User: The target is NosD, a nitrous oxide reductase family maturation protein from unclassified Candidatus Accumulibacter.

Target sequence: MPVAAIREPGLILRLRPPLLRPARALLVAALLAALLSPLHATRAAAVPPPLQTWVDLTPTSGTLGAPLGVYAGPVVISRPIAIDGRGQITVDGGGKGTVVTLRASGVTLRGLHLKHSGDSHDGIDSGLLIENGSHNMIENNVIDNVLFGITLQG

Starting minibinder: MKFSDFAPSASINYPGFFGLPMPPKDLLKEQDEKSAKKLEKFFKEQLEKQSPGKDVEVEVKLGKDPLGRPAFEVRISISKDGEELADFPNYIAV

Expert: Every structure and binding outcome here is computed, not measured.

User: Can F17Y in the binder be regarded as beneficial for engaging the target?

Expert: No, it is predicted to be detrimental. The swap adds a hydroxyl to a ring on the binder's first strand, but neither version is placed reliably on the target, so contacts cannot explain the result. The starting sequence remains the working design.

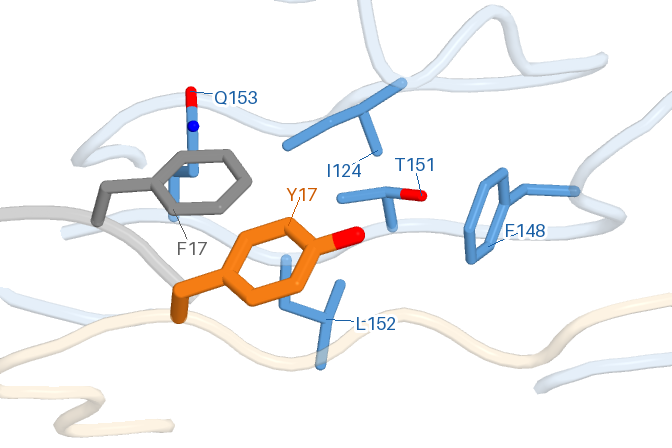
F17Y is shown with target I124, F148, T151, L152 and Q153, with the old side chain gray, the new one orange and target residues blue. The close-ups each come from a single predicted structure, whose polar contacts are dashed; only those that persist from model to model count as bonds in the text.

User: Any binding penalty from P21K with F88L?

Expert: None; the prediction is a large bonus, and this mutant becomes the working design. The binder now has a credible docked position. K21, on its first strand, hydrogen-bonds to target H121 and lies against target F148, while L88, on its fourth strand, meets target I138 and I150. Removing proline may help the strand form, and leucine may fit those isoleucines better than a rigid ring, but neither swap can be credited alone.

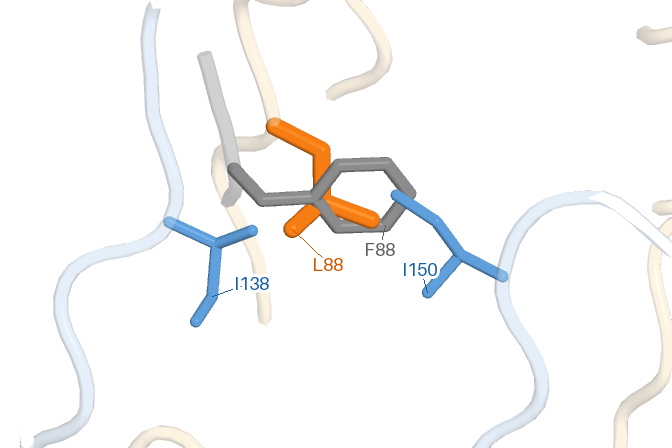
F88L is shown with target I138 and I150, the old binder overlaid on the new pose.

User: Is the G19A mutant predicted to improve on the working design?

Expert: Yes, it is an improvement, and it is kept. Glycine on the first strand only grazes target F148, I150 and T151. Alanine rests against F148 and T151, and the binder repositions. The added methyl probably fills a small gap and steadies the strand.

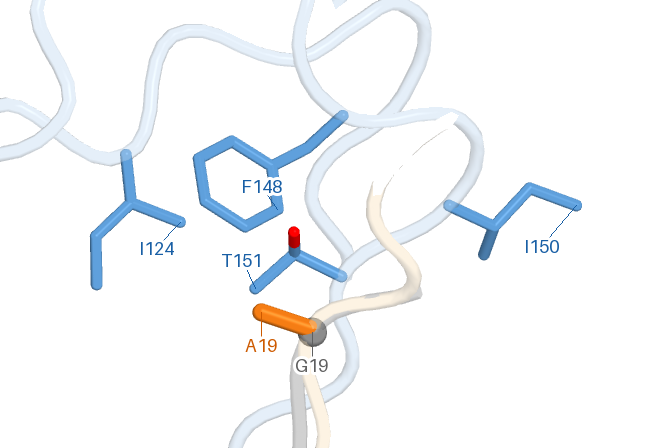
G19A is shown with target I124, F148, I150 and T151.

User: Would the S11P mutant bind better or worse than the working design?

Expert: Better, by prediction, so it carries forward. The loop serine brushes target H135 and N136, whereas proline nestles against H135 and M137. Binder S9 also gains hydrogen bonds to target E139, and binder I12 reaches target I138. Proline plausibly supplies nonpolar surface while holding the loop in a useful shape.

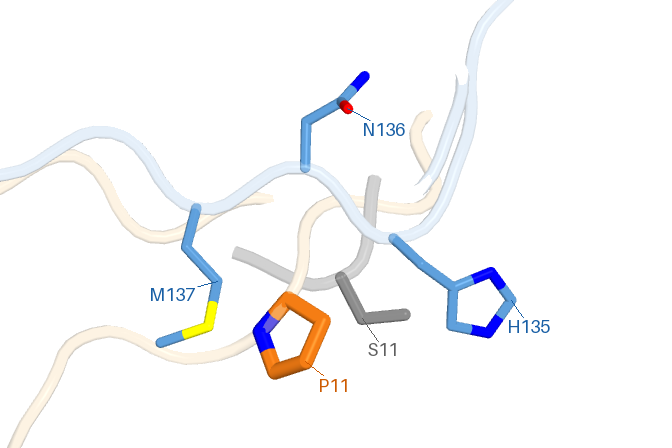
S11P is shown with target H135, N136 and M137.

User: Does I12V count as beneficial for binding?

Expert: No, it is predicted to be inconsequential, so I12 stays. Both loop residues form backbone hydrogen bonds with target H135 and N136. Valine, one carbon smaller, still touches N136 but loses target I138, a contact that appears dispensable.

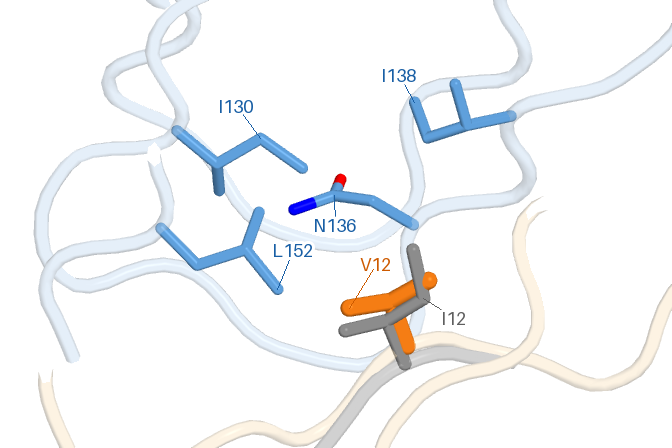
I12V is shown with target I130, N136, I138 and L152.

User: Is there a binding penalty from A86P?

Expert: Yes, a large predicted penalty, and the swap is dropped. Alanine on the fourth strand skims target L152, while proline has no consistent contact. The binder moves, and its I12, F17 and P66 lose their packing against target N136, T151 and G87, respectively. Proline lacks an amide hydrogen and restricts the backbone, so it may distort the strand and disturb distant contacts.

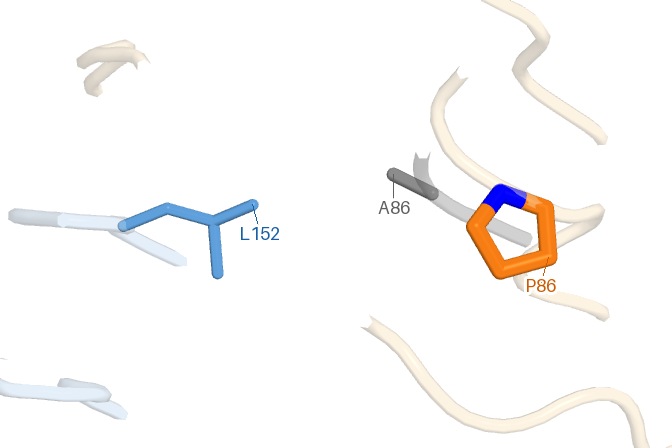
A86P is shown with target L152.

User: Is F18L expected to be an improvement?

Expert: No, it comes out roughly equal, and F18 remains. Either first-strand residue leans on target L152 and pairs with its backbone, suggesting that aromaticity is unnecessary here. Binder L20 loses its backbone hydrogen bond with target I150, at no evident cost.

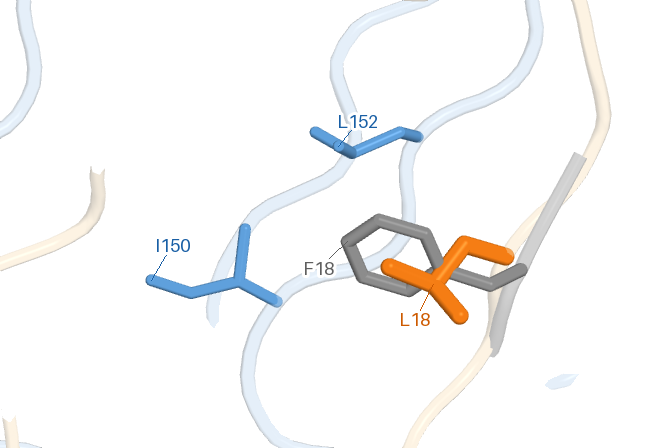
F18L is shown with target I150 and L152.

User: Would the Y14F mutant bind the target better or worse than the working design?

Expert: Neither; modelled binding is about the same, so Y14 is retained. The binder shifts, yet either ring on this loop sits against target L152. The hydroxyl seems to add little.

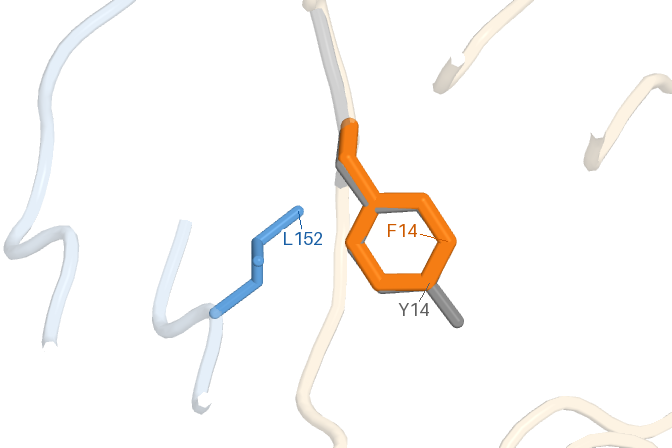
Y14F is shown with target L152.

User: Can F17H together with L88K be considered beneficial?

Expert: No, the pair is predicted to be strongly detrimental and is set aside. Binder F17 spans target I124, T151 and Q153, but histidine keeps only Q153. Lysine at 88 leaves target I138 and I150 for E139. The binder also moves, losing the S9 hydrogen bonds to target E139 and the I12 packing against target N136. Both swaps put polar groups where hydrophobic ones sit, a likely cause, though their shares cannot be separated.

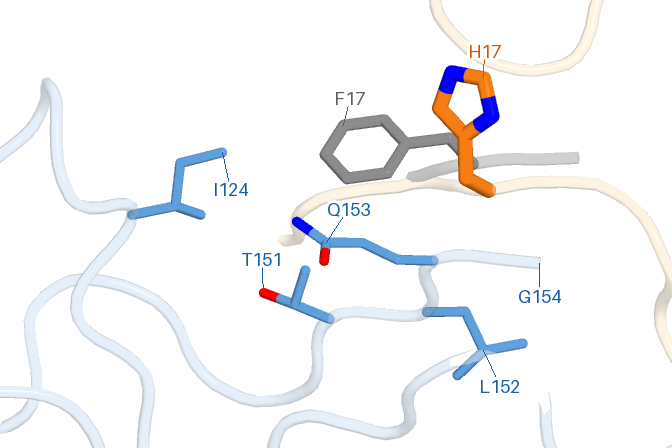
F17H is shown with target I124, T151, L152, Q153 and G154.

User: Any penalty from combining P11S and M22I?

Expert: Yes, a heavy one in the prediction, so neither is adopted. Binder M22 extends from a loop across target I143, V146, L147, F148 and G149. Isoleucine keeps the backbone bond with L147 but packs only against V146, perhaps because it is shorter and branched. Serine at 11 loses target M137, and hydrogen bonds from binder S9 to target E139 and from binder N13 to the target H135 backbone disappear. Since P11S undoes an earlier gain, the cost of M22I alone is unknown.

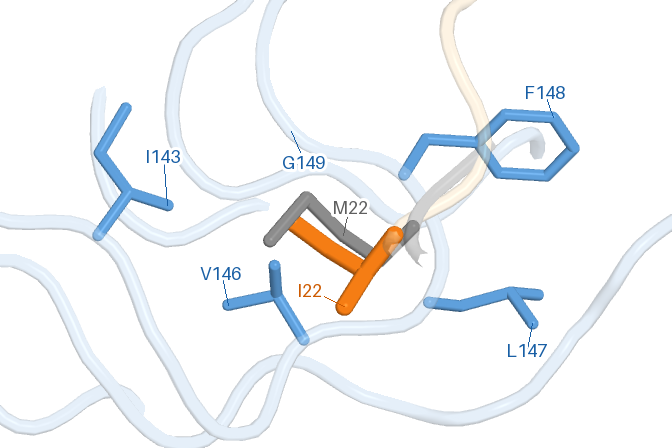
M22I is shown with target I143, V146, L147, F148 and G149.

User: Is the N90R mutant predicted to be an improvement on the working design?

Expert: No, it is a big step backward, and N90 stays. This fourth-strand asparagine hydrogen-bonds to the backbone of target I138, N140 and N141, and to the N141 side chain. Arginine gives up that network and lies against target I143 and I150, while binder L88 loses target I138. A short amide that both donates and accepts hydrogen bonds seems to match this site far better than a long, charged side chain.

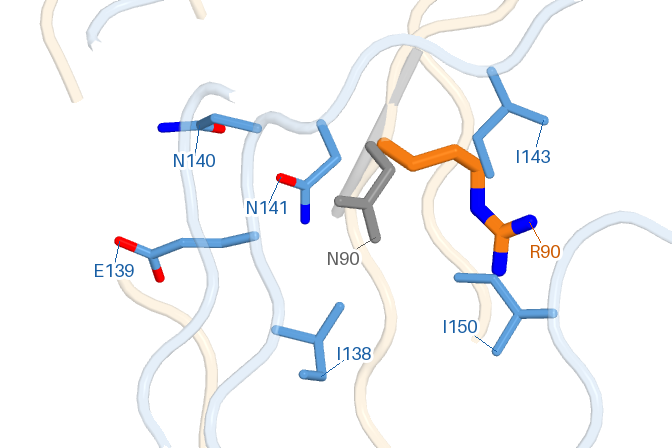
N90R is shown with target I138, E139, N140, N141, I143 and I150.

User: Would the L20A mutant bind better or worse?

Expert: About the same, as computed, so the working design is unchanged. L20, on the first strand, pairs with target G149 and I150 through its backbone, and alanine preserves the G149 bond. The leucine side chain apparently contributes little to the interface.

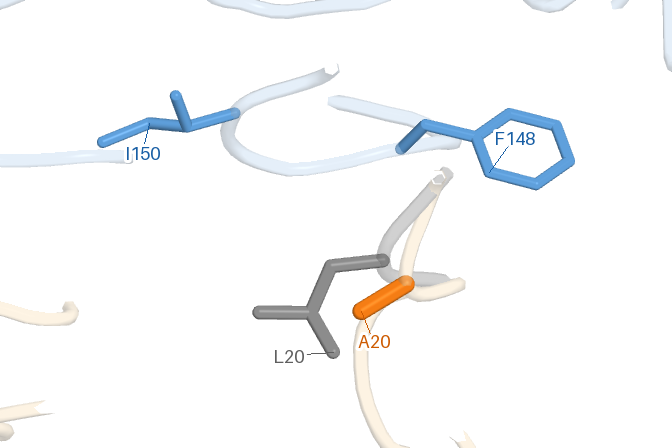
L20A is shown with target F148 and I150.

User: Is L88S plus N90H beneficial for engaging the target?

Expert: No, this mutant is predicted to be detrimental and is not kept. Serine trades leucine's packing against target I138 and I150 for a hydrogen bond to the I138 backbone. Histidine, like arginine, loses the asparagine network and settles against target I143 and I150. Binder S9 also loses its backbone bond to target E139, and binder I12 its packing against target N136. Either swap could account for the decline.

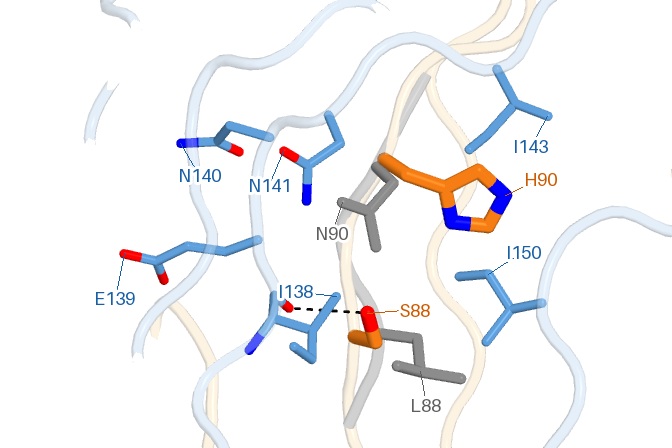
N90H and L88S are shown with target I138, E139, N140, N141, I143 and I150.

User: Does A86Y carry a binding penalty?

Expert: Yes, a penalty is predicted, so A86 remains. Tyrosine makes fuller contact with target L152 than alanine does. However, binder I12 and F17 stop packing against target N136 and T151, and binder N13 loses its bond to the target H135 backbone. The bulky ring may gain its own contact by crowding others out.

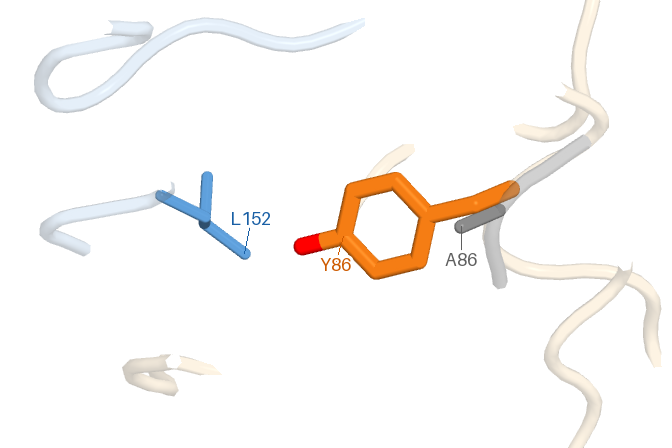
A86Y is shown with target L152.

User: Is R69K expected to improve on the working design?

Expert: No, it is roughly equal, and R69 stays. Arginine on the third strand hydrogen-bonds to target H113, whereas lysine finds no lasting partner. Binder S9 loses its bonds to target E139 and binder N13 its bond to the target H135 backbone, while binder P8 gains contact with E139. The contacts do not explain why these losses are tolerated.

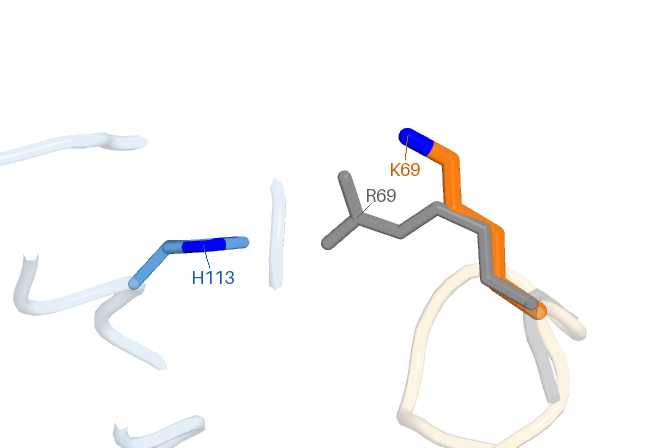
R69K is shown with target H113.

User: Which design is best overall?

Expert: The one carrying S11P, G19A, P21K and F88L, which has a confidently modelled interface and is predicted to bind far better than the start.

Final sequence: MKFSDFAPSAPINYPGFFALKMPPKDLLKEQDEKSAKKLEKFFKEQLEKQSPGKDVEVEVKLGKDPLGRPAFEVRISISKDGEELADLPNYIAV

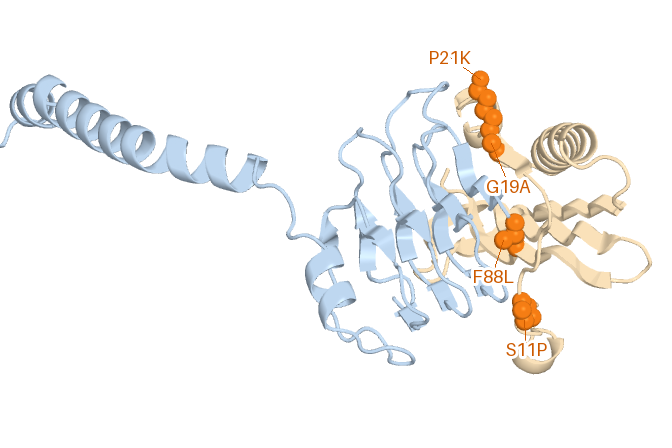
The whole final complex is shown with the target pale blue, the binder pale orange and the side chains from S11P, G19A, P21K and F88L as orange spheres.

User: What does this target want from a binder?

Expert: The predictions favor backbone pairing along two target stretches, L147 to G154 and N140 to I143, supported by well-fitted side chains. Single swaps give the clearest preferences in the binder: asparagine at 90 for hydrogen bonds to the target backbone, proline at 11 against target H135 and M137, and alanine over glycine at 19 against target F148 and T151.

Paired swaps suggest, less certainly, leucine at 88 for target I138 and I150, lysine at 21 beside target H121, flexible methionine at 22 for the hydrophobic patch around target V146, and phenylalanine at 17 against target I124 and T151.

The predictions argue against proline or tyrosine at binder position 86, arginine at 90, and probably histidine at 90 or more polar side chains at 17 and 88. Binder positions 12, 14, 18, 20 and 69 tolerate the swaps tried but gain nothing from them.